# Side-chain replacements in a minibinder against a DUF4145 domain-containing protein

An arginine on one of the target's helices stood out in the starting complex, where four binder side chains met it through packing, a hydrogen bond and a salt bridge. The target was a bacterial DUF4145 domain-containing protein, and the binder was a 67-residue design that faced it with two helices. All structures and outcomes here were computed, and none was tested in the laboratory.

Target sequence: MPKEWRELLVEVYKALHTDSRRLVMMGARTLVDLYLNEQVGDIGGFAAKLKKLKEDHLISTPAKDILEAALDVGHAVSHRAHKPSPKEVNQVIDIVENLLHQHTLVNTSEELRASTPRRG

Starting binder: SLTWSQALPIWSKIFKSAAESFDRKQDAILESDELGEDEKDAALAELYADLFKIQNEFSALAINASQ

Co-folded model of the target and the binder:
């Protein structure tokens, strides 16, 4: 996991510890944006990138729907009075952690496969 | 452009201040007895647009700094 992503995740944990739920969600959105840019590139808006991530089987449909509802500002405005609940915050943080861990595991697996001698 | 080490503390301070201000303004709008539904919707949309602008600007900077 890139050092910058880890440093931002640490700031998100600090915000969570001080019960700054909206700051947590803004940091989580930035981490997802970093992940999406790495995985799918610049292919449009947030919802389009999440759809591509699901189509590539890198996120489940339920996780995609949670991130879209919680982190896409257009969706939040359509709810009129959306305020992140502690449950929503915890769900988003769990999904972000899983995405970052999956990214780390995939890179490690590819490195291990590349370094493993082929048996003829 | 800013390095990540310079940007991260600035981001934390700006977003914390914006989030706290947003929460106070949102609660005031929702709890108002004086605003109608259309007035509440317009005020909330303006608050979200301001927050969204800040978030998108930092996300663009964060992406550039990570490359």
């Amino acid at each position: 996991m890139p050092k910058e992503w880890r440093e931002l995740l640490v700031e998100v944990y600090k915000a969570l510890h001080t019960d700054s739920r909206r700051l947590v969600m803004m940091g989580a959105r930035t981490l997802v944006d970093l992940y999406l840019n790495e995985q799918v590139g610049d292919i449009g808006g947030f919802a389009a990138k999440l759809k591509k991530l699901k189509e590539d089987h890198l996120i489940s449909t339920p996780a995609k729907d949670i991130l879209e509802a919680a982190l896409d500002v257009g969706h939040a405005v359509s709810h009129r009075a959306h305020k992140p609940s502690p449950k929503e915050v915890n769900q988003v943080i769990d999904i972000v952690e899983n995405l970052l861990h999956q990214h780390t595991l995939v890179n490690t697996s590819e490195e291990l496969r590349a370094s493993t001698p082929r048996r003829g | 452009s800013l390095t990540w080490s310079q940007a991260l503390p600035i981001w934390s301070k700006i977003f914390k201040s914006a989030a706290e201000s947003f929460d106070r303004k949102q609660d005031a709008i929702l709890e108002s007895d004086e605003l109608g539904e259309d007035e509440k919707d317009a005020a909330l949309a303006e608050l979200y647009a301001d927050l969204f602008k800040i978030q998108n600007e930092f996300s663009a900077l964060a992406i550039n700094a990570s490359q």

That arginine was target R22. The site also took in a partly nonpolar helical surface (L8, L23, M26, T30, L34) and a basic loop (H79 to K83). Every replacement was made in the binder, and each candidate was built on and compared with the baseline, the best design up to that point.

## Candidate 1: F15A

Binder F15, in helix 1, rested against target M26. With alanine there, the design was predicted to bind far worse. The binder adopted a different pose, with A15 against target V24 and I93, which suggested that the ring had helped hold the starting design in place.

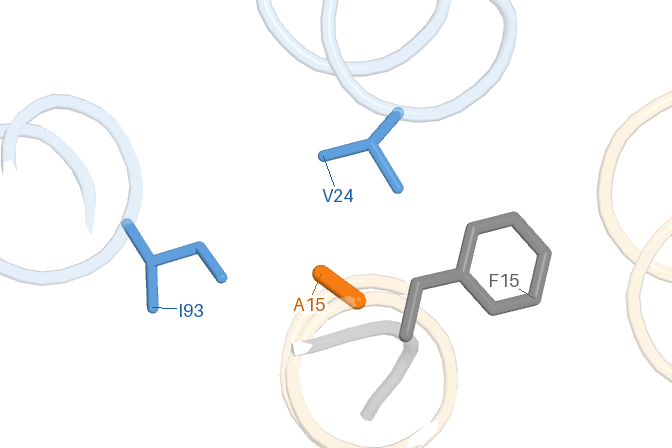
F15A near target V24 and I93, with the two binders overlaid, the old side chain gray, the new one orange and target residues blue. Each close-up shows one of several predicted models, with close polar atoms joined by dashes; only those that persist from model to model count as bonds in the text.

## Candidate 2: Q26I

Further along helix 1, Q26 hydrogen-bonded to target R22 and the backbone of target H82. Isoleucine underperformed badly in silico, and the binder could not be placed reliably. A nonpolar side chain cannot make either bond, a plausible cause.

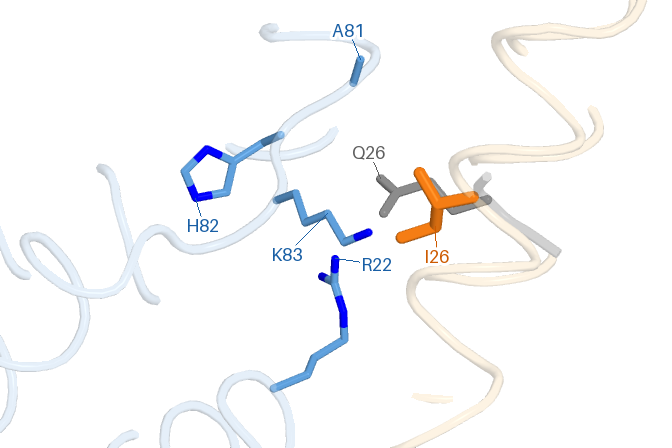
Q26I overlaid on the baseline pose, beside target R22, A81, H82 and K83.

## Candidate 3: S59N

S59, in binder helix 2, lay against target D33 and hydrogen-bonded to it. The asparagine variant was predicted to bind much worse and had no dependable pose. Asparagine can also form hydrogen bonds, so its extra size may have been the problem.

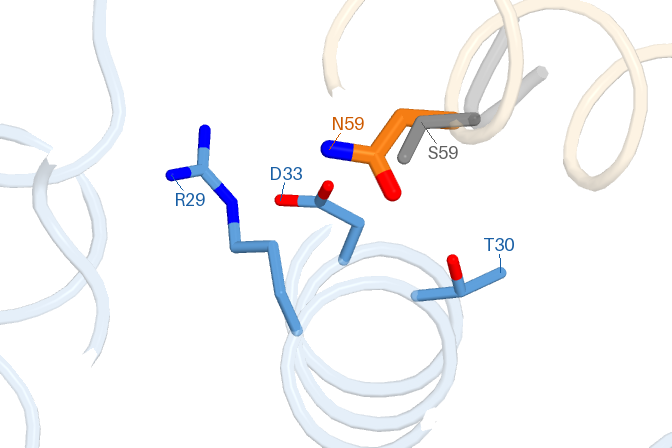
S59N overlaid on the baseline pose, beside target R29, T30 and D33.

## Candidate 4: Q26A and Q55E

Binder Q26 bonded to target R22 and H82, while Q55 in helix 2 touched target M26 and R29 and hydrogen-bonded to T30. Replacing both left predicted binding far worse, with the binder's position uncertain. Lost hydrogen bonds or a new negative charge near target D33 could each have contributed.

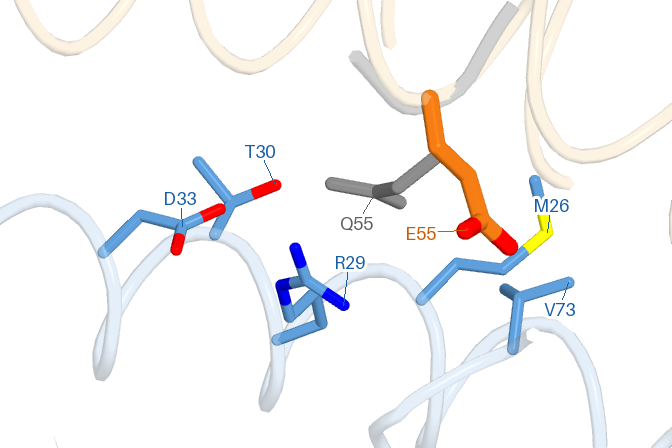
Q55E overlaid on the baseline pose, among target M26, R29, T30, D33 and V73.

## Candidate 5: F22E and D27Y

In helix 1, F22 leaned on target R22, and D27 formed a salt bridge with target K83. This candidate underperformed by a wide margin in silico. No trustworthy arrangement emerged, and the cost of removing the ring could not be separated from that of removing the charge pair.

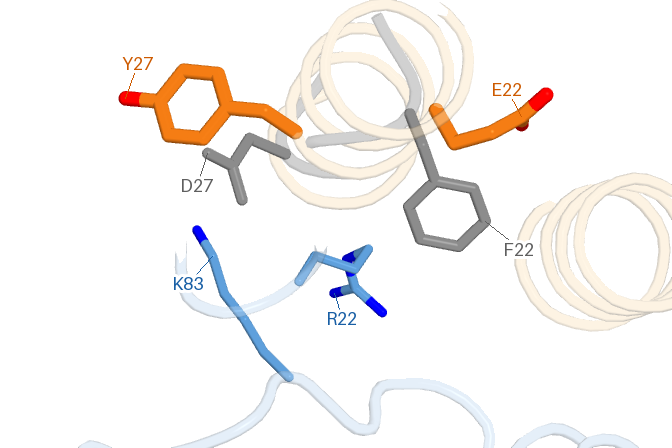
F22E and D27Y overlaid on the baseline pose, beside target R22 and K83.

## Candidate 6: F15V and S66L

Binder F15 contacted target M26, whereas S66, at the end of helix 2, only grazed target W5 and L34. The pair was predicted to bind far worse and gave no reliable pose. Losing the ring may have mattered, as in candidate 1, but S66L could have shared the blame.

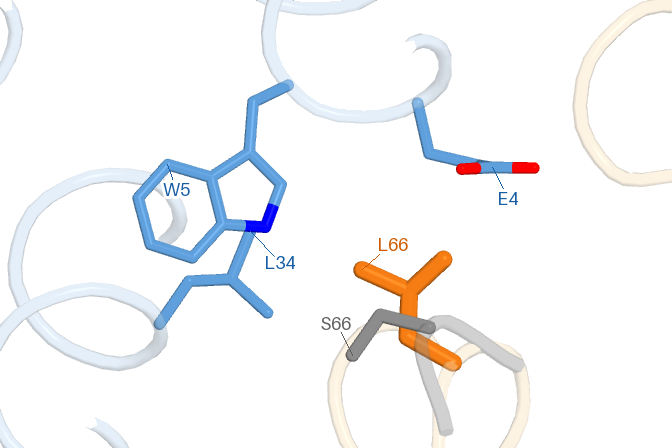
S66L near target E4, W5 and L34.

## Candidate 7: F58L and A62M

In helix 2, F58 sat against target T30, and A62, a turn away, scarcely reached target T30 and L34. This candidate far outperformed the starting design in silico and became the baseline, so both replacements were carried forward.

Binder L58 made no lasting target contact, and M62 took over the packing against T30. Binder W11 gained packing and a hydrogen bond with that same threonine, and W4 reached target L34. Some contacts disappeared, including the salt bridge from binder E37 to target R80. The smaller leucine and flexible methionine may have let both tryptophans settle more snugly, though neither replacement was tried alone.

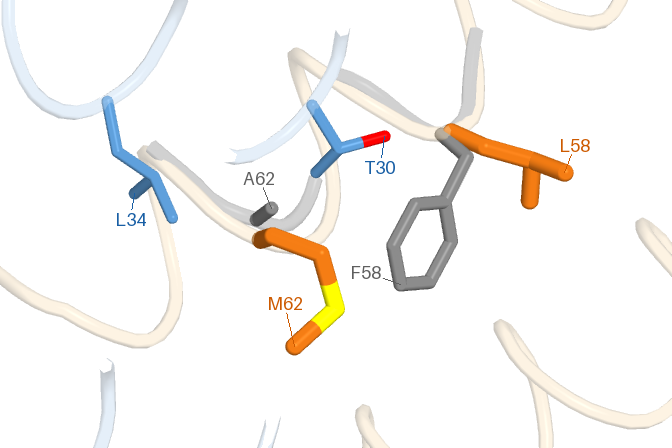
F58L and A62M beside target T30 and L34.

## Candidate 8: F52D

Binder F52, in helix 2, touched target V73. Aspartate performed about the same in silico and was not kept. It still met V73, and binder L51 joined it there, so the ring seemed dispensable. Hydrogen bonds from binder S12 to target E11 and from Q26 to target R22 vanished, while D41 gained a salt bridge to target R80.

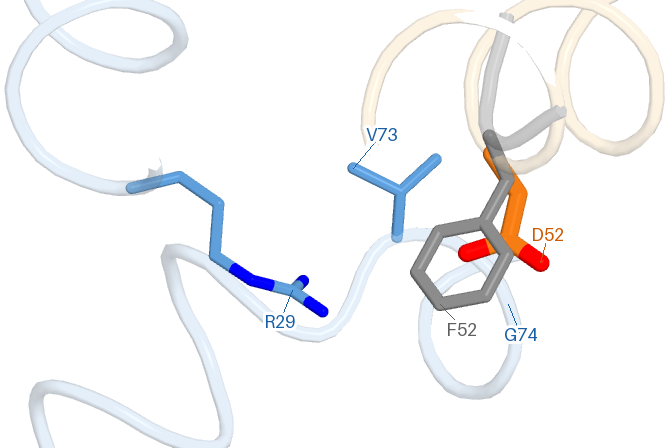
F52D near target R29, V73 and G74.

## Candidate 9: F22W and Y48I

Binder F22 lay on target R22, and Y48 in helix 2 on target A76. The double replacement was predicted to bind worse. Both new side chains kept those partners and added target A81, and I48 also reached target V77. However, binder A19 and Q26 lost touch with R22, perhaps because the larger ring disturbed the arginine.

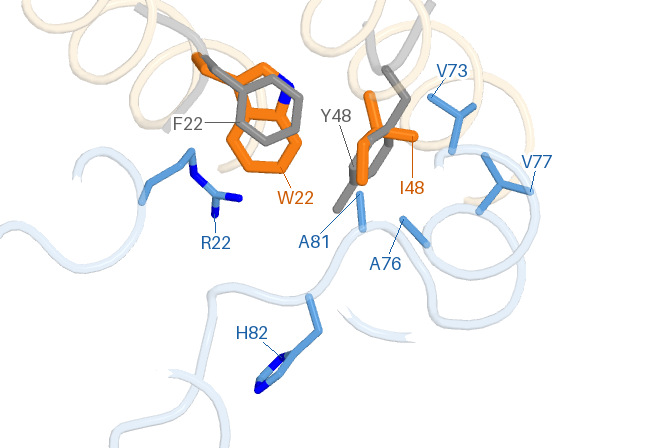
F22W and Y48I among target R22, A76, V77 and A81.

## Candidate 10: D23W

D23, in helix 1, lay against target R22 and formed a salt bridge with it. Tryptophan underperformed heavily in silico. It contacted target R22 and K83, but binder D27 lost its salt bridge to K83, and A19 and Q26 parted from R22. The bulky ring probably crowded this charged corner.

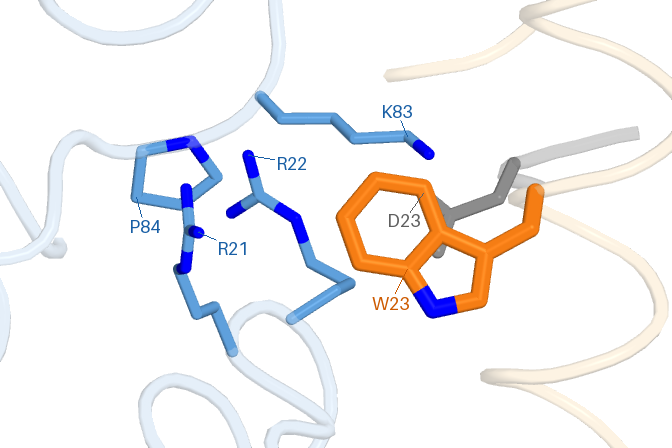
D23W near target R21, R22, K83 and P84.

## Candidate 11: S59D

The hydroxyl of binder S59 hydrogen-bonded to target D33. Predicted binding was far worse with aspartate. The new residue gained a salt bridge to target R29 and a hydrogen bond to target T30, but put its negative charge beside D33. Repulsion likely outweighed those gains, and the neutral asparagine of candidate 3 suggested that size mattered too.

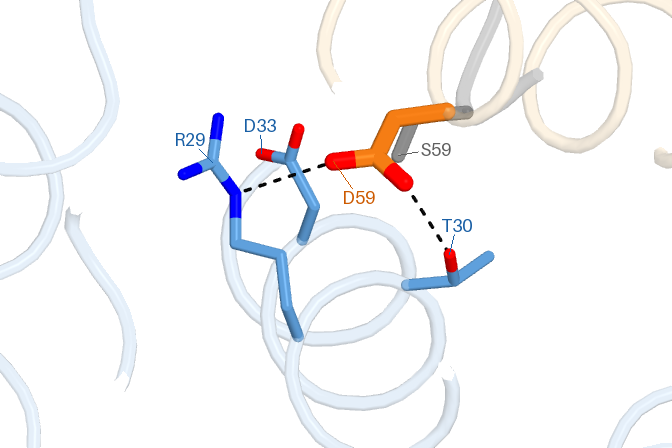
S59D beside target R29, T30 and D33.

## Candidate 12: Q26R

In this baseline, binder Q26 hydrogen-bonded to target R22. The arginine variant was predicted to bind much worse. It bonded to the backbone of target A81 but brought a positive charge close to R22, and binder D27 lost its bridge to target K83. Together with candidate 2, this pointed to a preference for a polar, uncharged side chain.

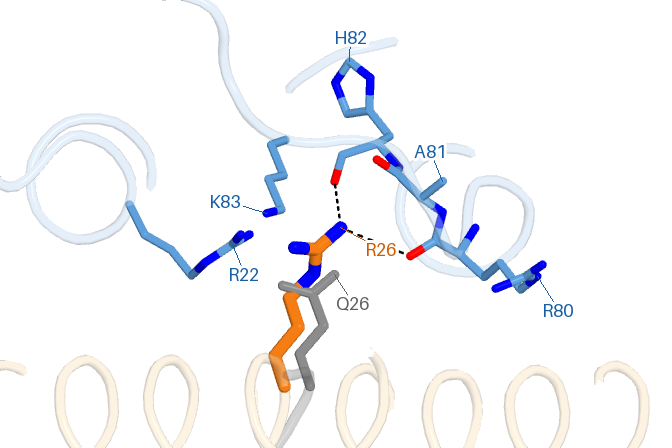
Q26R among target R22, R80, A81, H82 and K83.

## Candidate 13: D23L and D27E

Binder D23 and D27 formed salt bridges with target R22 and K83, respectively. The candidate greatly underperformed the baseline in silico. The leucine still touched R22 but could not pair with its charge, and the glutamate found no stable partner. Keeping the negative charge at position 27 was evidently not enough to preserve that bridge, though either replacement could have caused the decline.

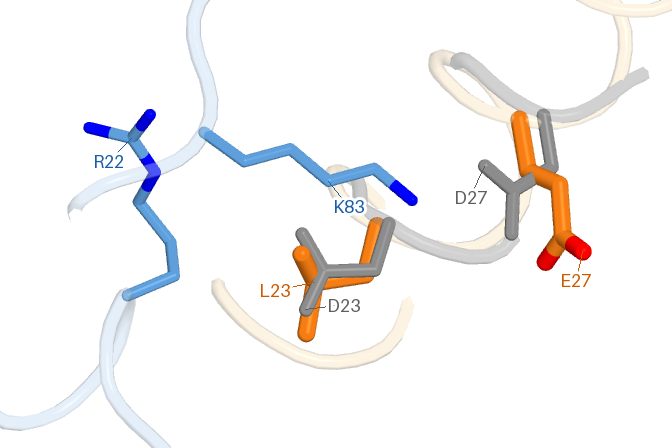
D23L and D27E beside target R22 and K83.

## Candidate 14: F15D

Binder F15 still rested on target M26. With aspartate, the design was predicted to bind far worse. D15 lay against target L23 and M26, where shielding a charge from water was probably costly. Binder A19 also lost target R22, and D27 lost target K83.

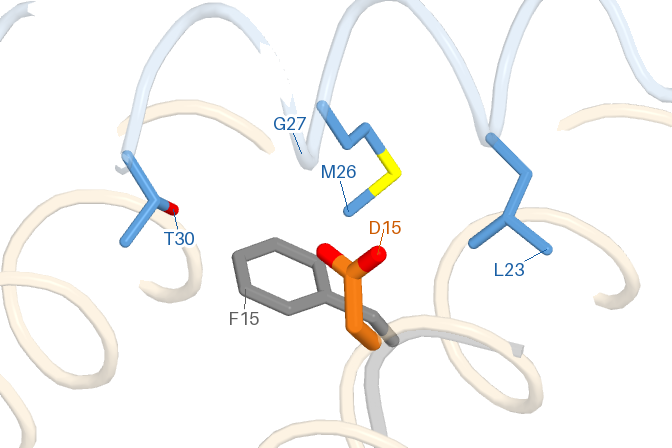
F15D near target L23, M26, G27 and T30.

## Candidate 15: K16M

K16, in helix 1, contacted target L23. Methionine left predicted binding essentially unchanged, and the baseline kept its lysine. M16 made the same contact, implying that the lysine contributed mainly through its carbon chain. Salt bridges from binder E37 and D41 to target R80 appeared without evident benefit.

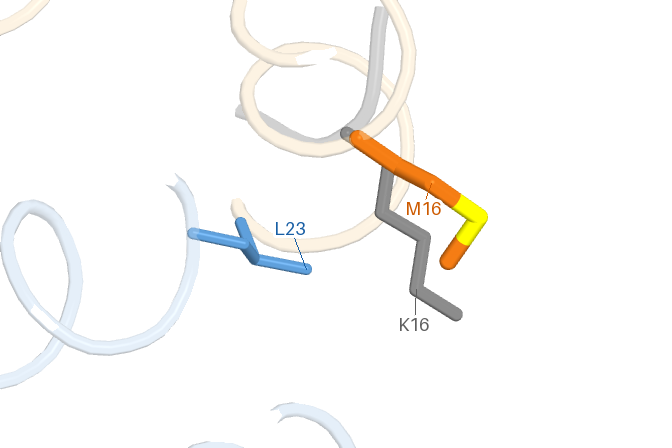
K16M beside target L23.

## Candidate 16: A19I and Q55Y

Binder A19, in helix 1, fitted against target R22 and L23, while Q55 touched target R29 and hydrogen-bonded to the backbone of target M26. The pair underperformed sharply in silico. I19 kept its neighbors and Y55 met target M26, R29 and V73, but the pose shifted, separating binder W11 from target T30 and binder L51 from target M26. Added bulk at either position may have pushed the binder aside.

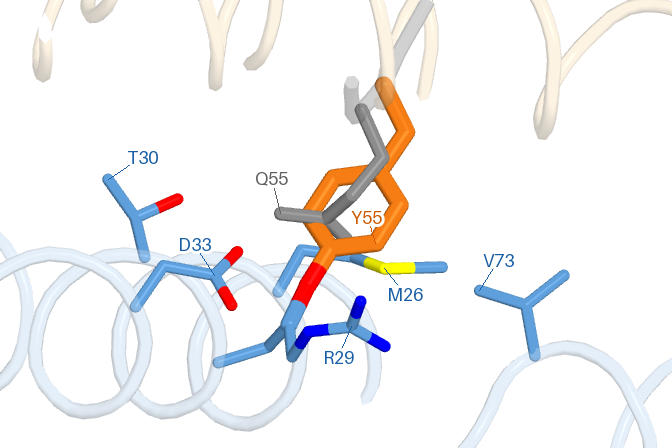
Q55Y among target M26, R29, T30, D33 and V73.

## Candidate 17: F15A

Binder F15, lying on target M26, was again replaced with alanine, this time alongside L58 and M62. The design was predicted to bind better and became the baseline.

A15 only brushed target L23 and M26. Binder W4 and Y48 gained hydrogen bonds to the backbones of target E4 and R80, respectively, and M62 reached target L34, while D23 and Q26 gave up their polar links to target R22. The same replacement had fared far worse in candidate 1, so its effect depended on the F58L and A62M pair. Plausibly, that pair anchored the binder well enough that removing the ring let it settle without losing its pose.

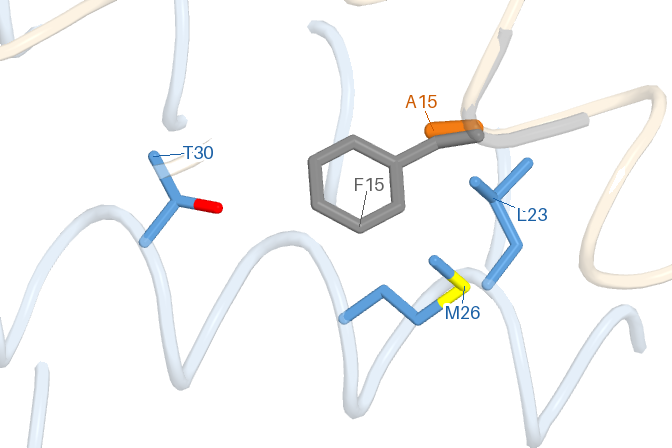
F15A near target L23, M26 and T30.

## The best design

Candidate 17, carrying F15A, F58L and A62M, was the best overall. It far outperformed the starting design in silico, and its interface was modelled with confidence.

Final binder: SLTWSQALPIWSKIAKSAAESFDRKQDAILESDELGEDEKDAALAELYADLFKIQNELSALMINASQ

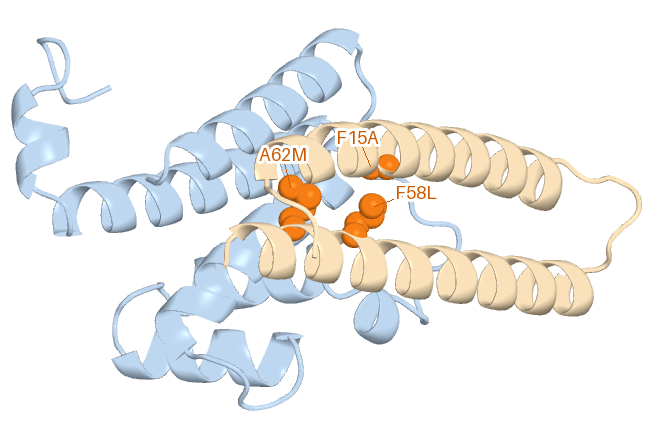
The final complex, with the target pale blue, the binder pale orange and the side chains changed by F15A, F58L and A62M as orange spheres.

## What this target wanted from a binder

The predictions favored large, mostly nonpolar side chains over target L8, T30 and L34, supplied by binder W4, W11 and M62, with leucine at 58. The tryptophans were never replaced, so their importance was inferred from contacts alone. Alanine was preferred at binder position 15 only with L58 and M62 present, and aspartate there was disfavored.

Toward the target's basic loop, the predictions favored glutamine at binder position 26, which finally bonded to the loop backbone, and aspartate at 27 to pair with target K83. Binder D23 was best left alone, although its salt bridge was absent from the final complex. On helix 2, a small, neutral serine at 59 suited target D33. Binder A19, F22, Y48 and Q55 also seemed worth keeping, though they were changed only in pairs, while positions 16 and 52 each tolerated the one replacement tried.

The predictions argued against like charges beside target R22 or D33, a charge against target L23 and M26, and extra bulk around R22. Additional salt bridges to target R80 brought no clear predicted gain.